The target was a response regulator from Pedobacter, possibly a single domain of it.

Target sequence: MKKNIYVVEDNDDIRELVHYLLESEGYEVEAFANVSDFEQKFELIKPDALVLDIMLPDGNGMDLCNKIKANASTENMPILLMSANTNALYINKKSTANDFISKPFDIDEFVQKVAKILA

Starting antibody Fv, numbered sequentially along each chain: VH: EVQLQQSGAELVKPGASVKLSCTASGFGVELFHFHWVKQRPEKGLEWIGRIALLIGRTKYDPKFQDKATITADTSSNTAYLQLSSLTSEDTAVYYCAGSLFGTIEYWGQGTTLTVSS VL: DIQMTQSPASLSASVGETVTITCRASGNVGFSVAWYQQKQGKSPQLLVYNADFLADGVPSRFSGSGSGTQYSLKINSLQPEDFGSYYCQHSLYSIRTFGGGTKLEIK

All structures and binding effects were predicted by computation, not measured.

In round 1, the mutation heavy G28L was predicted to boost binding. Gly28, in CDR-H1, had made no consistent contact, whereas leucine grazed the target's Pro104, Phe105 and Asp106. A nonpolar side chain probably helped by covering the edge of this partly hydrophobic loop. The variant became the template, the design on which further mutations were made.

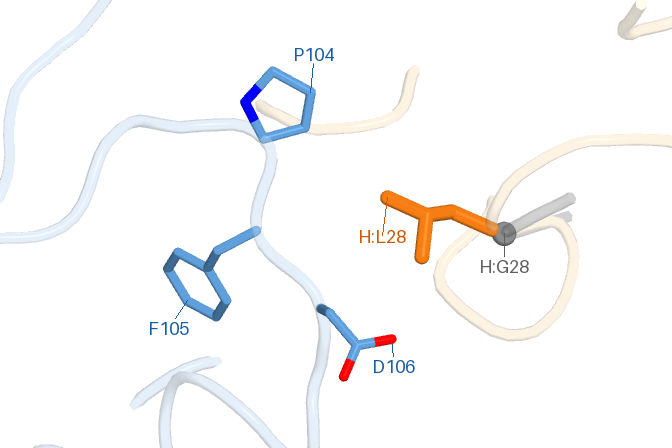
Heavy G28L near target Pro104, Phe105 and Asp106, with the old binder overlaid on the new pose (old side chain gray, new orange, target residues blue). The close-ups each come from a single predicted structure, whose polar contacts are dashed; the text goes by what most predictions agree on, which may be fewer bonds.

Round 2 tested light R96L, and computed binding fell sharply. Arg96, in CDR-L3, had formed a salt bridge with target Asp13, and with leucine the complex could not be modelled reliably. An uncharged side chain cannot replace that pairing, which suggested that the bridge was an anchor. The template kept Arg96.

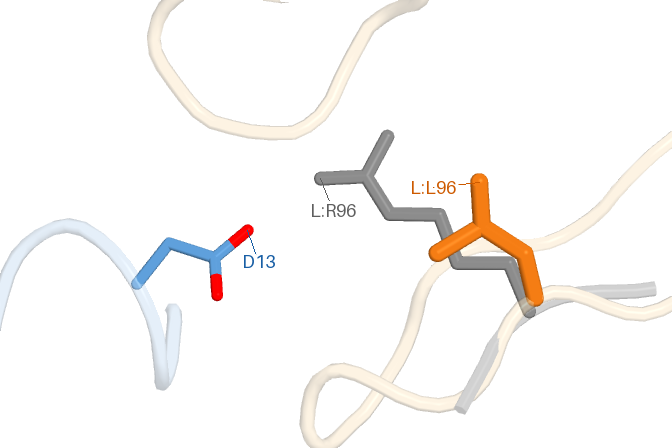
Light R96L with target Asp13.

Round 3 combined heavy L54M and F101W, which ranked far worse and were discarded. In CDR-H2, Leu54 had rested against target Tyr20, which methionine only brushed. In CDR-H3, tryptophan retained the contacts of Phe101 with target Ile14, Leu17, Pro104 and Phe105 but lost Lys103. Heavy Leu31 also left target Leu17, and light Ser94 lost a hydrogen bond to target Asp13. The larger ring may have unsettled the fit, although neither mutation was tested alone.

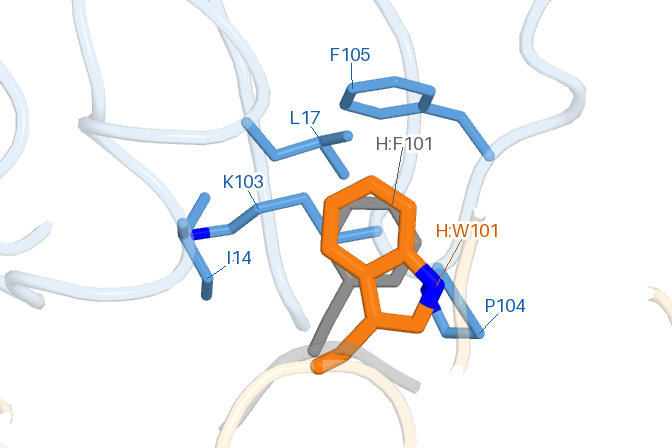
Heavy F101W with target Ile14, Leu17, Lys103, Pro104 and Phe105.

Light Y49R and Y93D, in round 4, were expected to hurt binding badly. Framework position 49 made no lasting contact with either side chain. In CDR-L3, Tyr93 had lightly touched target Asp12, and its replacement put a negative charge beside that acidic residue. Repulsion was a plausible cause, and the template stayed unchanged.

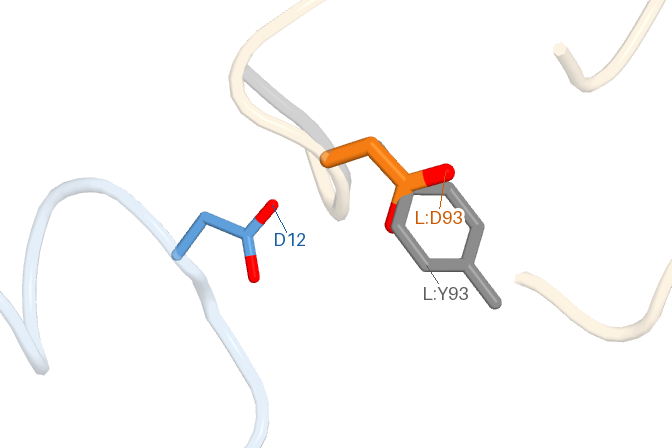
Light Y93D with target Asp12.

Round 5 introduced heavy L31F, R50I and L54Q, and the variant ranked much worse. In the template, Leu31 lay against target Leu17 and Ile107, Arg50 formed salt bridges with target Asp13 and Glu16, and Leu54 met target Tyr20. The variant had no dependable binding pose and was dropped. Lost charge pairing and disturbed hydrophobic packing could both have contributed.

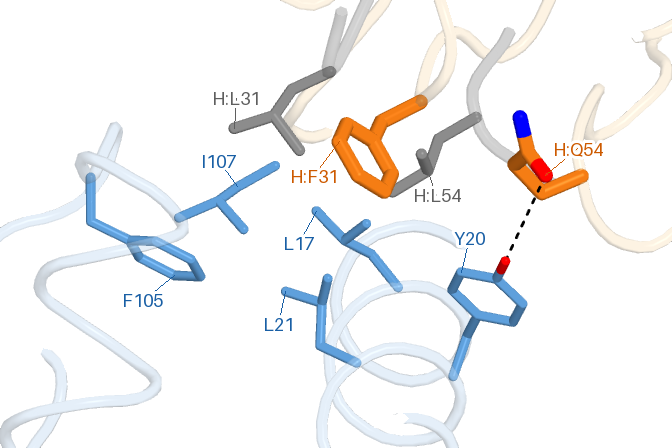
Heavy L31F and L54Q with target Leu17, Tyr20, Leu21, Phe105 and Ile107.

With heavy R57T and E105R in round 6, computed binding went up. In CDR-H2, threonine replaced the salt bridge from Arg57 to target Glu16 with a hydrogen bond while staying in close contact. In CDR-H3, Glu105 had made no steady contact, whereas arginine just reached target Pro104. Removing an acid might also have suited the target's acidic surface, but the gain could not be assigned to either mutation. Both entered the template.

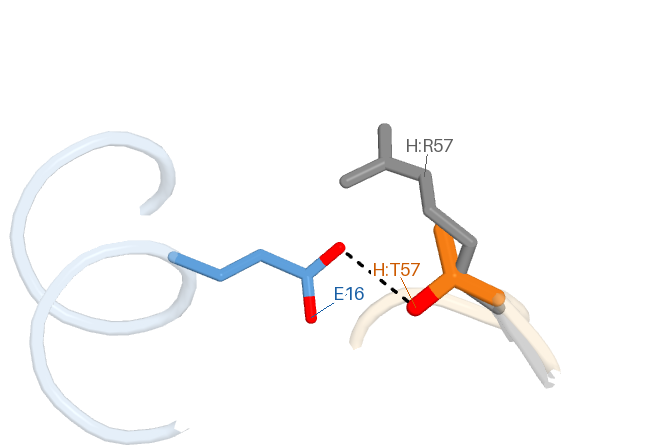
Heavy R57T with target Glu16.

In round 7, heavy R50N and L54S with light Y93W were predicted to diminish binding greatly. The pose became uncertain, so the new contacts could not be read. Asparagine lacked the charge that Arg50 offered target Asp13 and Glu16, and serine lacked the nonpolar bulk that Leu54 offered target Tyr20. Light Tyr93 had only skimmed target Asp12. None of the mutations was kept.

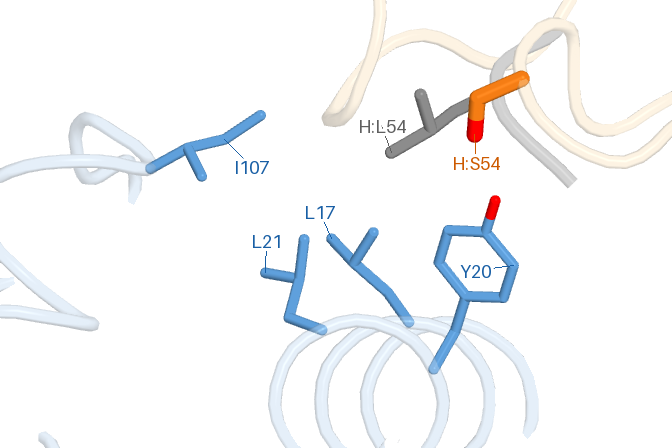
Heavy L54S with target Leu17, Tyr20, Leu21 and Ile107, the variant overlaid on the earlier design's pose.

Round 8 joined heavy I55L and F101W with light F31G, and computed binding dropped steeply. Leu55, like isoleucine, contacted target Glu16 and Tyr20, while Trp101 again lost target Lys103. Glycine in CDR-L1 removed the ring that had covered target Met55. On target Ile107, heavy Glu30 gained a contact and heavy Leu31 lost one. Reduced hydrophobic contact may have explained the result, and the template was retained.

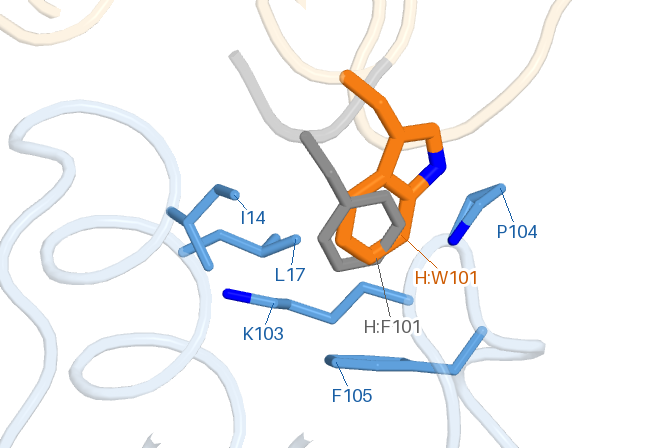
Heavy F101W with target Ile14, Leu17, Lys103, Pro104 and Phe105.

Heavy A52M, in round 9, ranked far worse. Ala52, in CDR-H2, had been in marginal contact with target Glu16, and the methionine variant could not be placed with confidence. There was probably too little room for a long side chain, so alanine stayed.

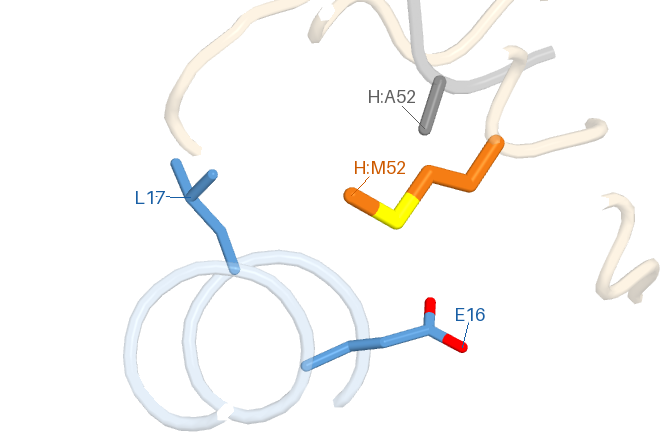
Heavy A52M with target Glu16 and Leu17.

In round 10, heavy T57P was expected to hurt binding severely. Thr57 had touched and hydrogen-bonded to target Glu16, and no reliable pose emerged with proline. Unlike threonine or the original arginine, proline cannot donate a hydrogen bond, and it may also have distorted CDR-H2. It was not adopted.

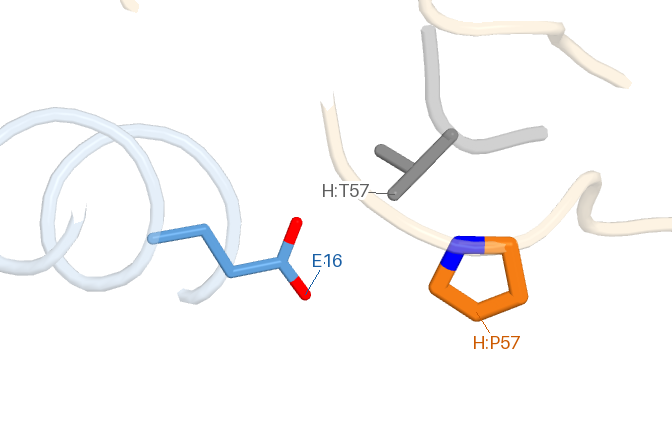
Heavy T57P with target Glu16.

Round 11 tried heavy F101M, which left computed binding about the same. Methionine preserved the contacts with target Ile14, Leu17, Lys103, Pro104 and Phe105. This site apparently needed a hydrophobic side chain of suitable size, not necessarily an aromatic one. The template kept phenylalanine.

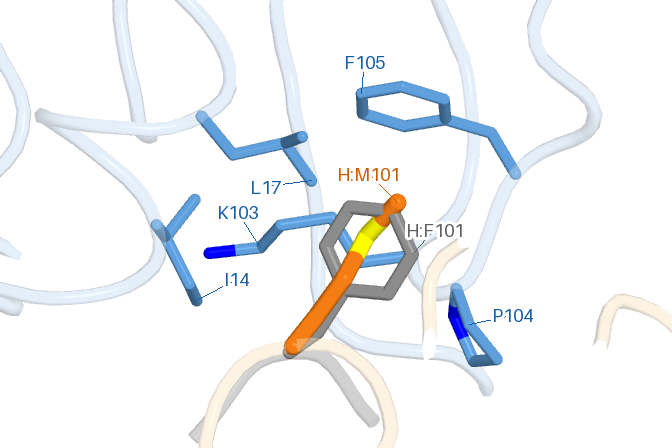
Heavy F101M with target Ile14, Leu17, Lys103, Pro104 and Phe105.

Heavy L28Y and I55R with light F31Y, in round 12, ranked much worse and were set aside. Tyr28 contacted target Ile107 in place of Pro104 and Phe105. Arg55 kept target Glu16 but exchanged Tyr20 for a salt bridge with Glu23, while light Tyr31 stayed on target Met55. Elsewhere in the heavy chain, Leu31 gained target Tyr20 and His33 gained hydrogen bonds to target Asp13 and Glu16. However, heavy Thr57 loosened from target Glu16, and heavy Phe101 left target Lys103. The new polar contacts apparently did not compensate for the rearranged packing.

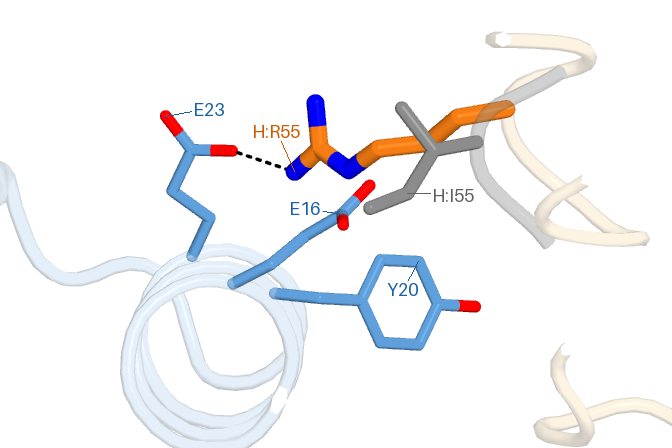
Heavy I55R with target Glu16, Tyr20 and Glu23, the old binder overlaid on the new pose.

Round 13 paired heavy T57E with light R96A, which were predicted to diminish binding strongly. No trustworthy pose was obtained. Glutamate put an acid where threonine had bonded to target Glu16, and alanine removed the salt bridge to target Asp13. Both changes probably worsened the charge match, and the template was left as it was.

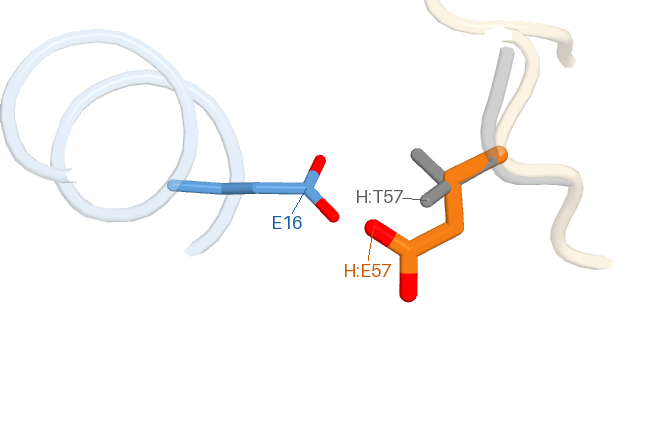
Heavy T57E with target Glu16, the variant overlaid on the earlier design's pose.

Computed binding went far down in round 14, with heavy L28F and light S94N. Phe28 grazed target Asp106 instead of Pro104 and Phe105. In CDR-L3, Asn94 kept the backbone hydrogen bond to target Asp12 and also pressed against that residue. The pose shifted, but the contacts alone did not explain so large a loss. Neither mutation was retained.

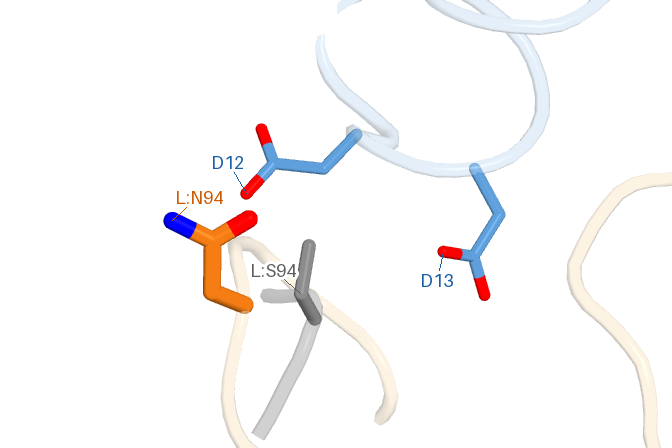
Light S94N with target Asp12 and Asp13.

In round 15, heavy H33F with light S32N and S91Y ranked better. Phe33, in CDR-H1, lay against target Asp13 as histidine had. In CDR-L1, Ser32 had only brushed target Asn11, whereas asparagine hydrogen-bonded to both Asp10 and Asn11. Tyr91, in CDR-L3, preserved a backbone hydrogen bond to target Asn11. Light Tyr93 settled onto target Asp12, while heavy Thr57 and light Leu92 lost close packing with target Glu16 and Asn11, respectively. The longer amide's reach into this polar loop was a plausible benefit, though it was not isolated. All three mutations joined the template.

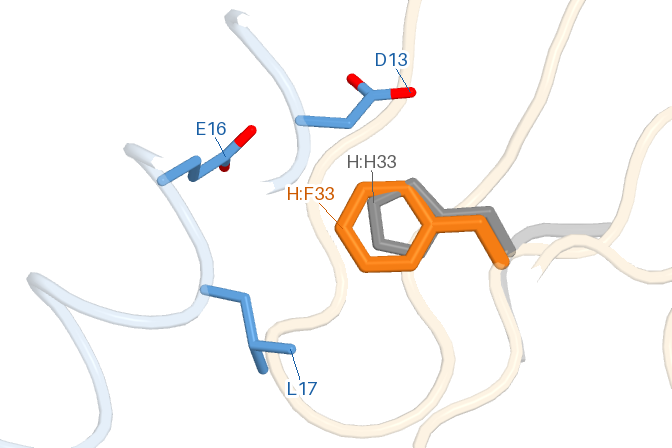
Heavy H33F with target Asp13, Glu16 and Leu17.

Round 16 made heavy V29L, E30R and F32L in CDR-H1, with essentially no predicted effect. Positions 29 and 32 had no persistent target contact before or after. Arg30 lay more closely against target Ile107 than glutamate had, to no evident advantage, and the template stood.

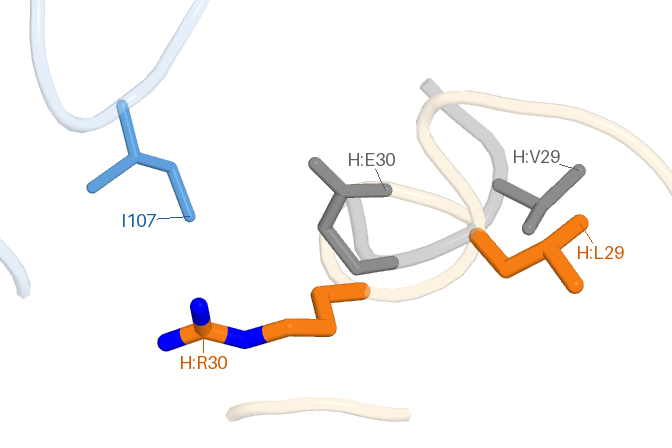
Heavy E30R and V29L with target Ile107.

Heavy E30R alone, in round 17, ranked about level with the template and was not kept. Glutamate's faint contact with target Ile107 disappeared, and arginine formed no stable replacement. Charge at this peripheral position seemed to matter little.

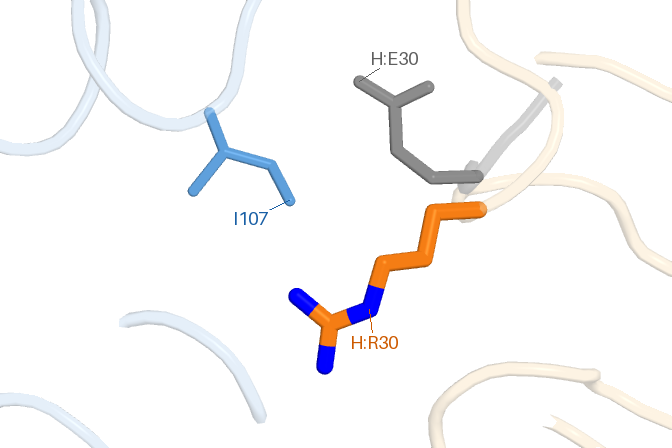
Heavy E30R with target Ile107.

The best design came from round 15 and carried heavy G28L, H33F, R57T and E105R with light S32N and S91Y. It ranked far better than the start, and its interface was predicted with confidence.

Final sequence: VH: EVQLQQSGAELVKPGASVKLSCTASGFLVELFFFHWVKQRPEKGLEWIGRIALLIGTTKYDPKFQDKATITADTSSNTAYLQLSSLTSEDTAVYYCAGSLFGTIRYWGQGTTLTVSS VL: DIQMTQSPASLSASVGETVTITCRASGNVGFNVAWYQQKQGKSPQLLVYNADFLADGVPSRFSGSGSGTQYSLKINSLQPEDFGSYYCQHYLYSIRTFGGGTKLEIK

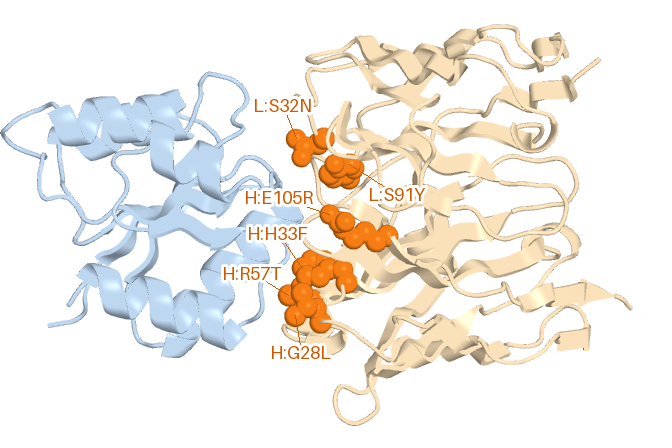
The final complex, with the target pale blue, the binder pale orange and side chains differing from the start as orange spheres.

Overall, the predictions favored positive or neutral polar partners for the target's acidic surface. Heavy Arg50 paired with target Asp13 and Glu16, light Arg96 with Asp13, and heavy Thr57 donated a hydrogen bond to Glu16. Light Asn32 and the backbone at light positions 91, 92 and 94 bonded to the target's Asp10 to Asp12 stretch.

The nonpolar surface favored well-fitted hydrophobic side chains. Phenylalanine or methionine at heavy 101 suited the site around target Ile14, Leu17, Pro104 and Phe105, flanked by leucines at heavy 28, 31 and 100. Heavy Leu54 and Ile55 covered target Tyr20, light Phe31 covered target Met55, and light Phe53 met target Ala84 and Asn85.

The clearest changes to avoid were the loss of light Arg96, a long side chain at heavy 52 and proline at heavy 57. On evidence from combined mutations only, the predictions also disfavored replacing heavy Arg50 or Leu54, tryptophan at heavy 101, aromatics at heavy 28, and acids facing target Asp12 or Glu16.